# Supplementary Note: Sequential Variants of a Minibinder to a DUF4160 Domain-Containing Protein

The target was a DUF4160 domain-containing protein from Bacillales.

Target sequence: MPKISEFGGISIYLYYNDHDPPHFHVIYSELRTRIEIMTGEYLREDKPLPRTKEKDVIMWLDIHKGDMIKAWYECRCKEAPRKIPPLY

Starting binder: HREILFERLVNIVWILIFSLDMRYKRKGYSSSDKDMALLLKLIKEATPENAREFVKTLMEIVKRMIDKIGLTEEERRGIERVMRAYEAFLSQ

The two are predicted to dock like this:
């Protein structure tokens, strides 16, 4: 499970063989959740991040959406996904 | 700078391709569909030196895909962003 970014105690991961819709994994403290790449919405039934951390992740995604998409396709092709710069 | 503008163009194209890929799947087309496979190959081979042929071929493939699945308003705006980014790149 490659880590593709980290900032502010947040770790961002992609999985090589994950289910649709395309999403990424966020770990913050003991919380693990999943966010859809295209929409920035949590997958159904997933618990939200704390408000300030959620804002950080959404801002990071908006800035880097192109690179996130590239990394997602790299995972689908069984290639090592690119790392993406931290928000801070 | 010319390389920064090209990277901006490529990133905007990736977002458009991703939207089309997801909608293709919802319409029942395979991710290995000929047009989708060509589009993914095309974007991976894009360079500042082949940018003209890249954009020309991109628009031809996208038109064929739109004929199959239609075009959302968000995707229409995405195409406009591609063309503006391409024009900005050319002005260098």
């Amino acid at each position: 499970m490659p880590k593709i970014s980290e900032f502010g105690g947040i770790s961002i991961y992609l999985y090589y063989n994950d289910h649709d819709p395309p999403h990424f994994h966020v770990i913050y403290s003991e919380l693990r959740t999943r966010i859809e790449i295209m929409t920035g919405e949590y997958l159904r039934e997933d618990k939200p991040l704390p408000r300030t951390k959620e804002k950080d992740v959404i801002m990071w995604l908006d800035i880097h959406k192109g690179d996130m998409i590239k990394a997602w396709y790299e995972c689908r092709c069984k290639e090592a996904p690119r790392k993406i710069p931290p928000l801070y | 700078h010319r390389e920064i503008l090209f990277e901006r163009l490529v990133n905007i194209v990736w977002i458009l391709i991703f939207s089309l890929d997801m909608r293709y799947k919802r319409k029942g087309y395979s991710s290995s569909d000929k047009d989708m496979a060509l589009l993914l190959k095309l974007i991976k081979e894009a360079t500042p030196e082949n940018a003209r042929e890249f954009v020309k071929t991109l628009m031809e493939i996208v038109k064929r895909m739109i004929d199959k699945i239609g075009l959302t308003e968000e995707e229409r705006r995405g195409i406009e962003r591609v063309m503006r980014a391409y024009e900005a790149f050319l002005s260098q």

All structures and binding outcomes described here were inferred by computation, and none were measured.

## 1. Positions 19 and 40

The starting design served as the first reference. The variant combined S to R at position 19 with L to I at position 40. S19, on the binder's first helix, made only slight contact with target M38, while L40, on the second helix, packed against target Y73. Predicted binding was far weaker, and the reference was kept. The binder could no longer be placed reliably, so no new contacts could be read. Arginine's added bulk and charge at position 19 may have been hard to accommodate, but the two mutations were not separated.

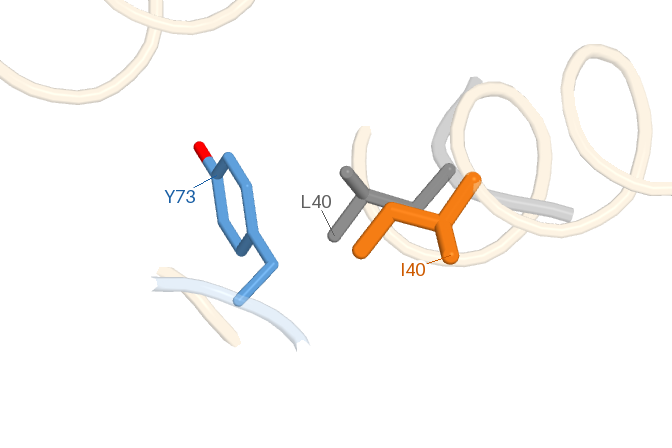
L to I at position 40, near target Y73, with the old side chain in gray, the new one in orange and target residues in blue, laid onto the earlier design's pose. These views use one predicted model apiece and draw its polar contacts as dashes; the description keeps to bonds found in a majority of the models.

## 2. Positions 21 and 22

Two neighbors on helix 1 changed together: D to F at position 21 and M to E at position 22. D21 hydrogen-bonded to target Y73, and M22 packed on target P22 and W72. Predicted affinity decreased sharply, leaving the reference in place. No dependable pose remained. A likely reason is that the pair swapped polarity: phenylalanine cannot replace aspartate's side-chain hydrogen bond, and glutamate brings charge to a nonpolar contact.

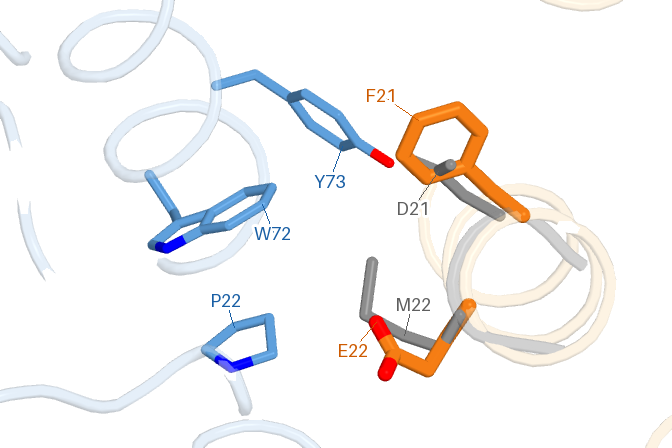
D to F at position 21 and M to E at position 22, with target P22, W72 and Y73, laid onto the earlier design's pose.

## 3. Positions 4 and 10

This variant carried I to L at position 4 and V to A at position 10, both on helix 1. I4 had no steady contact with the target; V10 only grazed target K70. Predicted binding was stronger, and the variant became the reference. L4 still made no steady contact, and A10 lost the slight one at K70. The listed contacts therefore do not explain the gain, nor do they show which mutation mattered.

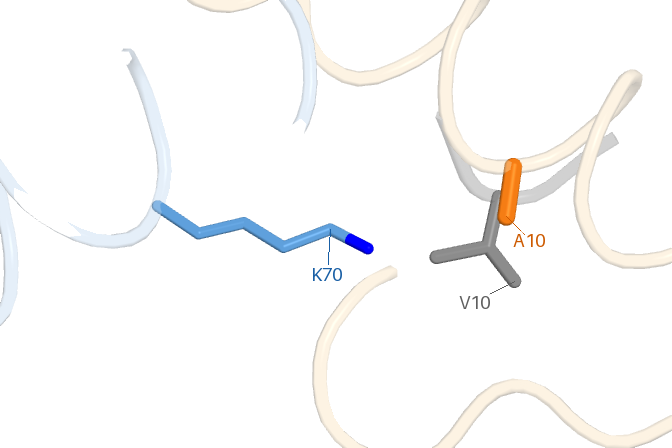
V to A at position 10, near target K70.

## 4. Positions 18 and 40

F to G at position 18 was paired with L to K at position 40. F18, on helix 1, packed against target P22, I37, M38, I69, W72 and Y73, the broadest contact made by any binder residue; L40 packed on target Y73. The result was a much weaker predicted interaction, and the reference stood. The modelled pose became unreliable. Glycine has no side chain to fill the space left by phenylalanine, which probably contributed, although the charged lysine may have done so too.

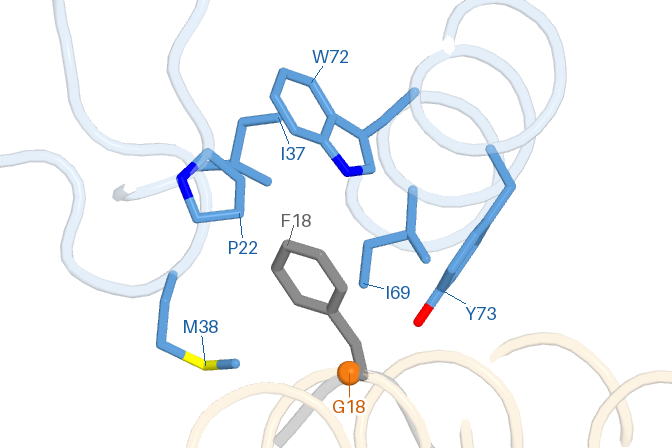
F to G at position 18, with target P22, I37, M38, I69, W72 and Y73, laid onto the earlier design's pose.

## 5. Positions 15 and 18

Here I to F at position 15 accompanied F to N at position 18. I15 lay against target K65 and I69, one helical turn before F18 and its six-residue contact. Predicted affinity again fell a long way, so neither mutation was carried forward. The binder's placement was lost. Asparagine is smaller and more polar than phenylalanine, a poor match for this largely nonpolar patch, but the larger side chain at position 15 may also have interfered.

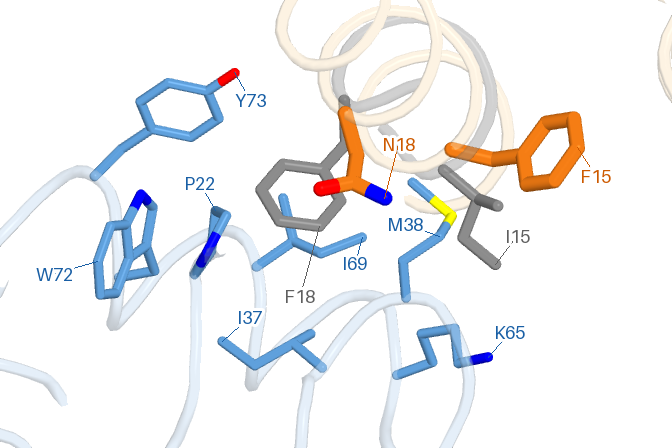
I to F at position 15 and F to N at position 18, with target P22, I37, M38, K65, I69, W72 and Y73, laid onto the earlier design's pose.

## 6. Positions 18 and 78

F to M at position 18 was tried with G to N at position 78. F18 still covered the same six target residues, whereas G78, on helix 4, had no steady target contact. Predicted binding was stronger, and this variant became the reference. M18 packed on all six residues that F18 had touched, and N78 remained without steady contact. Elsewhere, binder W14 gained packing on target I69, while N11 lost its hydrogen bond to target K70. Methionine is nonpolar and flexible, which may suit the patch, but the contribution of N78 is unknown.

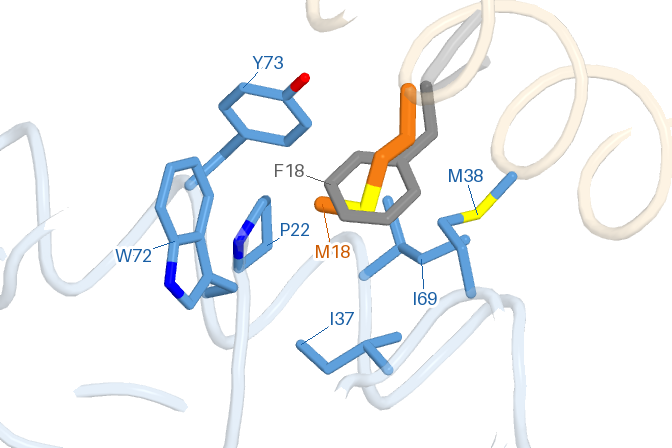
F to M at position 18, with target P22, I37, M38, I69, W72 and Y73.

## 7. Positions 18 and 21

M to I at position 18 was combined with D to N at position 21. M18 packed on the six-residue patch, and D21 both hydrogen-bonded to and packed against target Y73. Predicted affinity was much lower, and the reference was retained. There was no trustworthy pose from which to read replacement contacts. Isoleucine is nonpolar but shorter than methionine, so reach may have been lost; removing aspartate's negative charge is another possible cause.

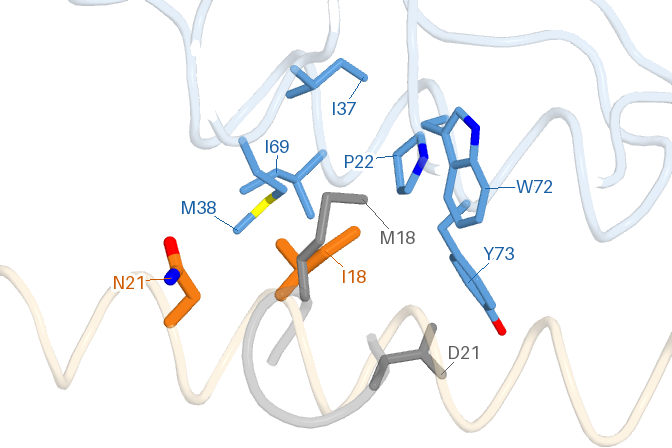
M to I at position 18 and D to N at position 21, with target P22, I37, M38, I69, W72 and Y73.

## 8. Positions 10 and 23

A to V at position 10 restored the starting residue there, alongside R to A at position 23. Neither A10 nor R23, both on helix 1, had steady target contact. Predicted binding was stronger, and the variant became the reference. V10 and A23 made no steady contacts either. Elsewhere, binder K25 came to pack on target D20, and binder K44 formed a salt bridge with target E79. Removing the positive charge of R23 may have helped indirectly, but the effects of the two mutations cannot be divided.

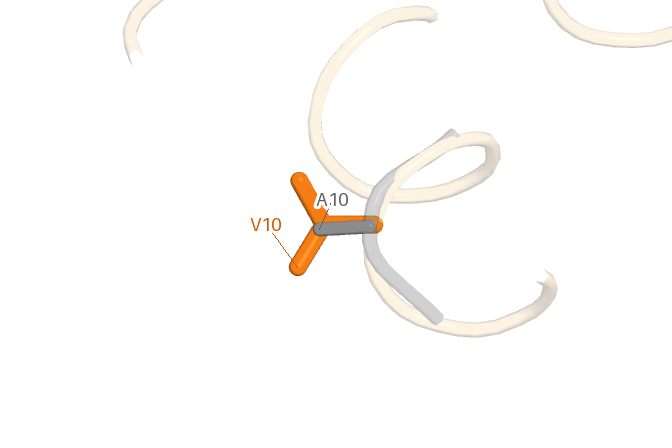
A to V at position 10, where no target residue was close enough to be drawn.

## 9. Positions 34 and 67

This variant had K to E at position 34, on helix 2, and D to E at position 67, on helix 3 of the binder. Neither original residue held a steady contact with the target. Predicted affinity was essentially unchanged, so the reference stayed as it was. Both glutamates also lacked steady contacts, consistent with positions away from the interface, even though K to E reverses a charge.

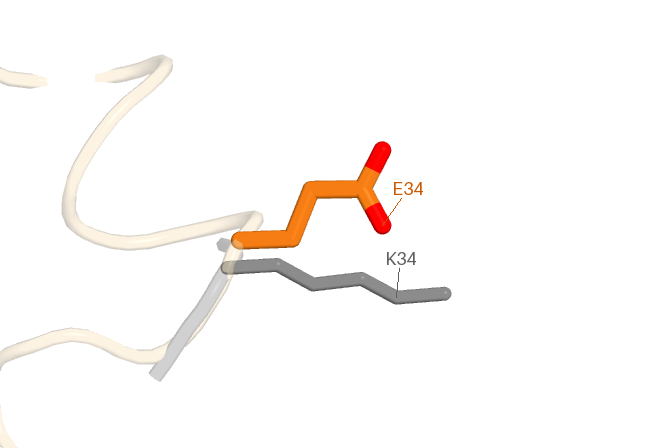
K to E at position 34, where no target residue was close enough to be drawn.

## 10. Positions 19 and 37

S to A at position 19 was paired with A to K at position 37. S19 brushed target M38, while A37, on helix 2, had no steady contact. Predicted binding was about the same, and the reference was kept. A19 maintained the slight touch on M38, and K37 gained nothing steady. Packing between binder K25 and target D20 disappeared. Serine and alanine are both small, which may explain why the contact at position 19 persisted.

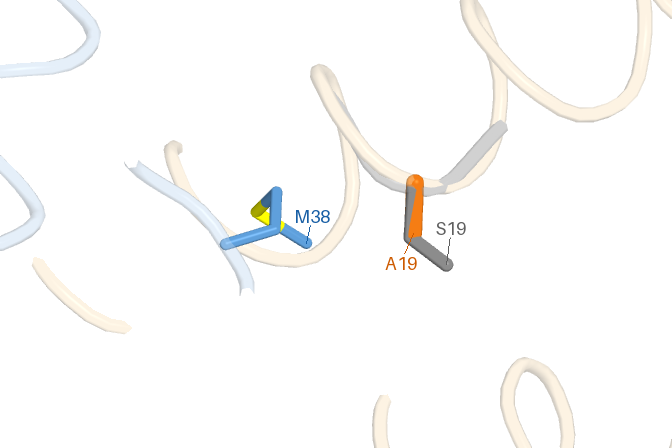
S to A at position 19, near target M38.

## 11. Positions 56 and 63

Two helix 3 lysines became arginines: K to R at position 56 and K to R at position 63. Neither lysine had touched the target steadily. There was no meaningful change in predicted affinity, and the mutations were not carried forward. The arginines likewise made no steady contacts. Positive charge was preserved at both positions, in keeping with the neutral result.

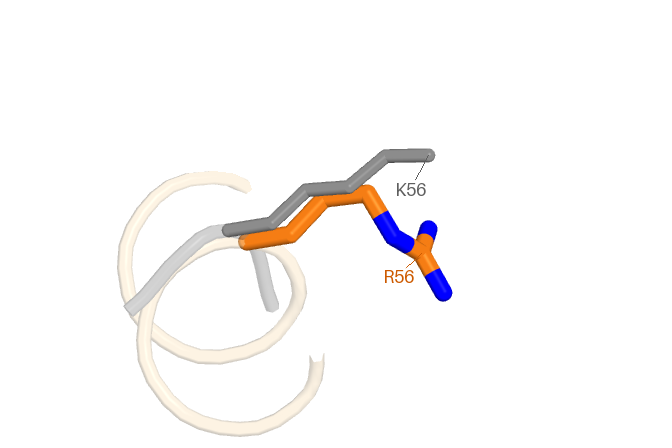
K to R at position 56, where no target residue was close enough to be drawn.

## 12. Positions 7 and 67

E to D at position 7, on helix 1, was joined by D to E at binder position 67. Both original residues lacked steady target contacts. Predicted binding stayed level with the reference, which was retained. D7 and E67 were similarly uninvolved with the target. Each mutation kept the negative charge and altered only side-chain length, probably a minor matter away from the interface.

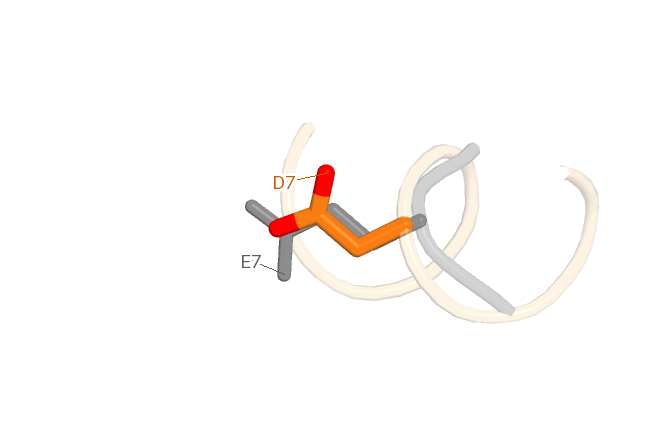
E to D at position 7, where no target residue was close enough to be drawn.

## 13. Positions 67 and 82

D to E at binder position 67 appeared again, now with V to D at position 82 on helix 4. Neither original residue had steady contact with the target. Predicted affinity was far lower, and the reference remained. The new residues made no steady contacts, although binder I17 gained packing on target Y73. Since D to E at position 67 had been neutral in two other pairings, suspicion falls on V to D. It put a charge in place of a nonpolar side chain, but the contacts do not show why that was costly.

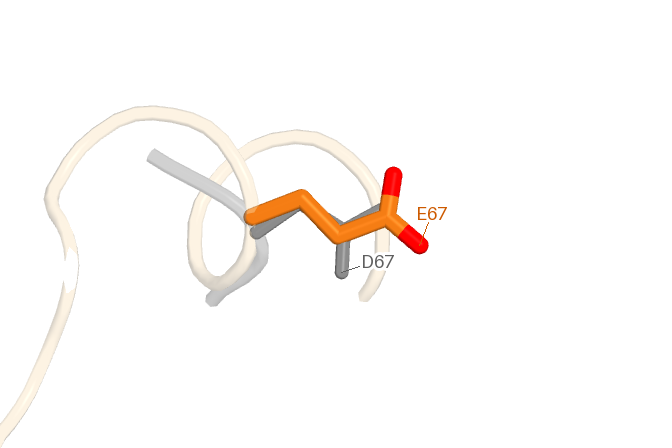
D to E at binder position 67, where no target residue was close enough to be drawn.

## 14. Positions 36 and 44

On helix 2, M to I at position 36 was combined with K to Q at position 44. M36 made a marginal contact with target Y73, and K44 formed a salt bridge with target E79. Predicted binding was roughly equal to the reference, which stayed in place. I36 and Q44 had no steady contacts, and K25 no longer packed on target D20. Glutamine is uncharged and cannot form the salt bridge, yet its loss carried no clear predicted cost in this pairing.

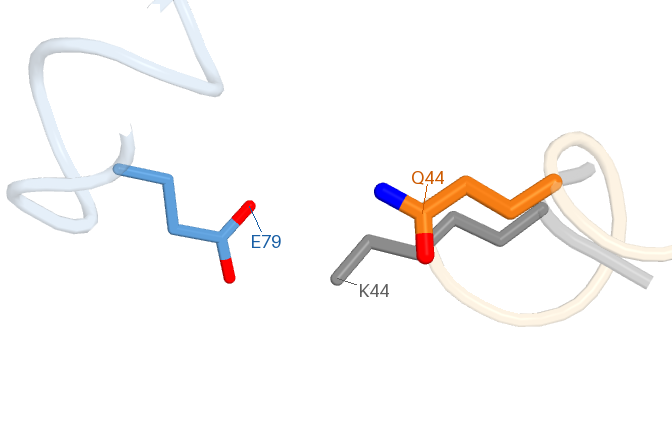
K to Q at position 44, near target E79.

## 15. Positions 14 and 15

W to F at position 14 accompanied I to E at position 15. W14, on helix 1, packed on target G66, I69, K70 and Y73; I15 packed on K65 and I69. Predicted affinity dropped greatly, and the reference was unchanged. The complex no longer had a dependable arrangement. Glutamate's charge is a poor substitute for isoleucine against I69, while phenylalanine offers less surface than tryptophan; either could have contributed.

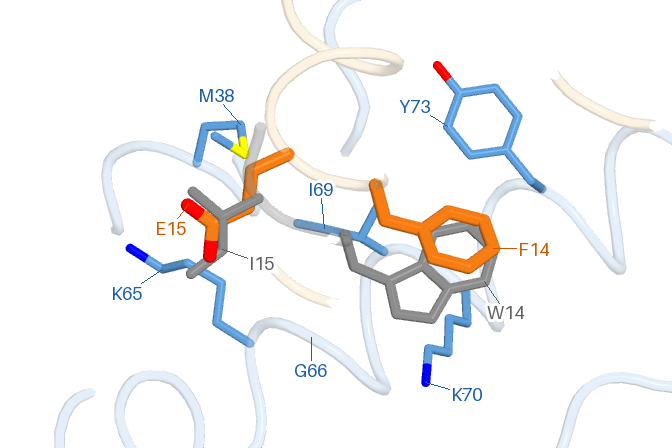
W to F at position 14 and I to E at position 15, with target M38, K65, G66, I69, K70 and Y73.

## 16. Positions 14 and 17

W to F at position 14 was tested with a different partner, I to L at position 17. W14 retained its four-residue contact in the reference, and I17 only skimmed target Y73. Predicted binding was much weaker, so the reference was kept. Again, no reliable pose was available. Phenylalanine is aromatic but smaller than tryptophan, so lost contact area is a plausible cause, with some doubt left by the change at position 17.

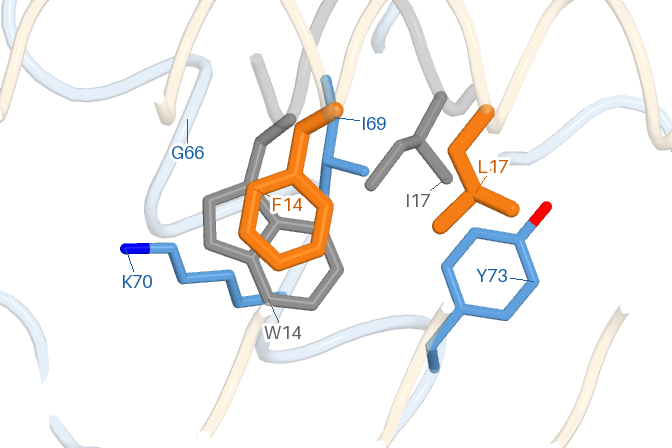
W to F at position 14 and I to L at position 17, with target G66, I69, K70 and Y73.

## 17. Positions 14 and 74

W to R at position 14 came with E to P at position 74. W14 packed on target G66, I69, K70 and Y73, while E74, on helix 4, had a faint contact with target M38. A large decrease in predicted affinity followed, and the reference stood. The binder's position became uncertain. Arginine adds positive charge near target K70, while proline can disrupt a helix, so either mutation might have been responsible.

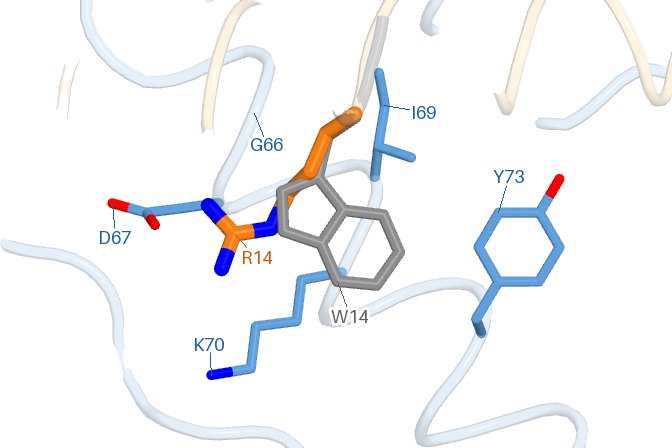
W to R at position 14, with target G66, D67, I69, K70 and Y73, laid onto the earlier design's pose.

## 18. Positions 15 and 18

I to M at position 15 was paired with M to I at position 18. I15 packed on target K65 and I69, and M18 on P22, I37, M38, I69, W72 and Y73. Predicted binding was far weaker, and neither mutation was adopted. No confident contacts could be assigned. Both replacements were nonpolar, so hydrophobicity alone was evidently insufficient; side-chain shape probably mattered as well.

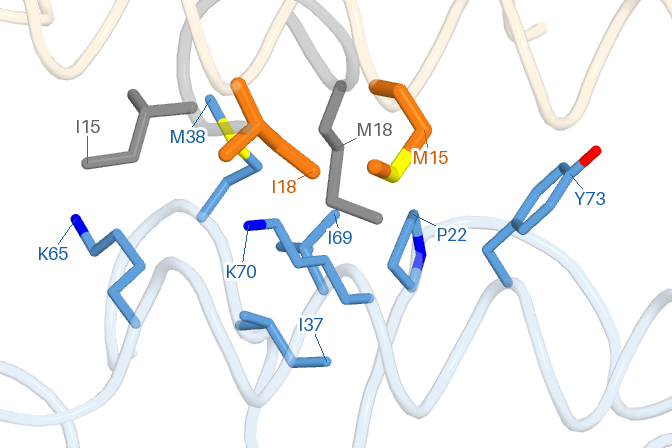
I to M at position 15 and M to I at position 18, with target P22, I37, M38, K65, I69, K70 and Y73.

## 19. Positions 60 and 68

The variant joined E to R at position 60 and K to R at position 68, both on helix 3. Neither original residue had steady target contact. Predicted affinity was about the same, and the reference was retained. Both arginines also lacked steady contacts, so even the charge reversal at position 60 had no evident effect at the interface.

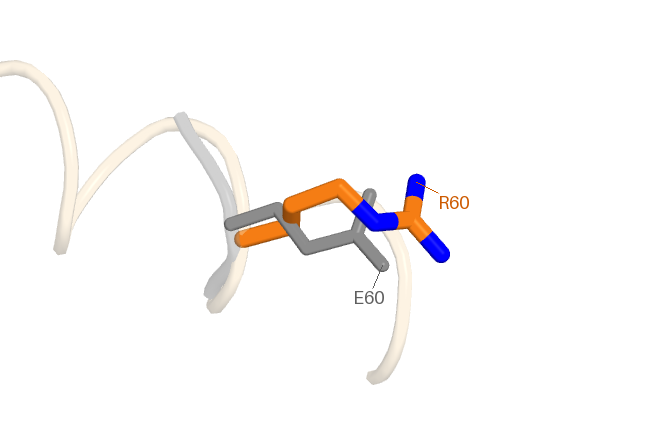
E to R at position 60, where no target residue was close enough to be drawn.

## Final design and lessons

The overall best was the variant from section 8, with far stronger predicted binding than the starting design. It differed from the start by I to L at position 4, F to M at 18, R to A at 23 and G to N at 78.

Final binder: HRELLFERLVNIVWILIMSLDMAYKRKGYSSSDKDMALLLKLIKEATPENAREFVKTLMEIVKRMIDKIGLTEEERRNIERVMRAYEAFLSQ

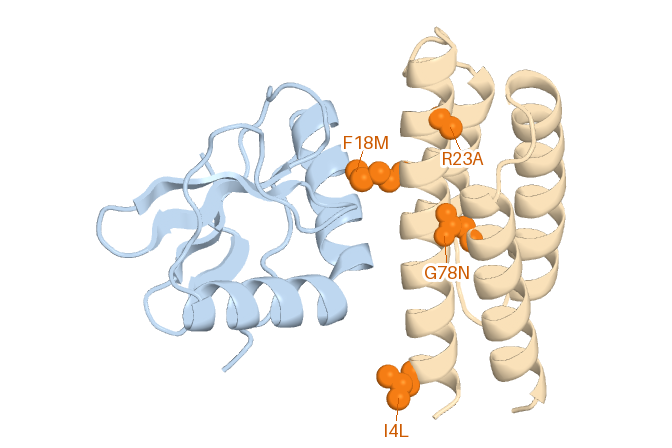
The whole final complex, with the target in pale blue, the binder in pale orange and the side chains that differ from the start as orange spheres.

The predictions favor a binder whose first helix presents a nonpolar face to target P22, I37, M38, I69, W72 and Y73. Position 18 is central: phenylalanine and methionine both covered this patch, with methionine in the better-ranked design. Variants with glycine, asparagine or isoleucine there fared badly, though always alongside another mutation. A long, nonpolar side chain is the safest reading.

Position 14 favors tryptophan, since both phenylalanine pairings and the arginine pairing failed. Position 15 favors isoleucine over the phenylalanine, glutamate and methionine tried, again with partners that blur the cause. Leucine at 40 and methionine at 22 supply further nonpolar contact, while aspartate at 21 adds a polar link to target Y73. Their replacements were never isolated, so these preferences are tentative.

At the edge, lysines at 25 and 44 can pair with target D20 and E79, but losing K44's salt bridge brought no clear predicted penalty. Such charges look secondary to the nonpolar core. The predictions advise against putting charge or small side chains into that core, and against assuming that one hydrophobic residue can replace another. Positions without target contact often tolerated change, but the V to D result at 82 cautions against treating them all as free.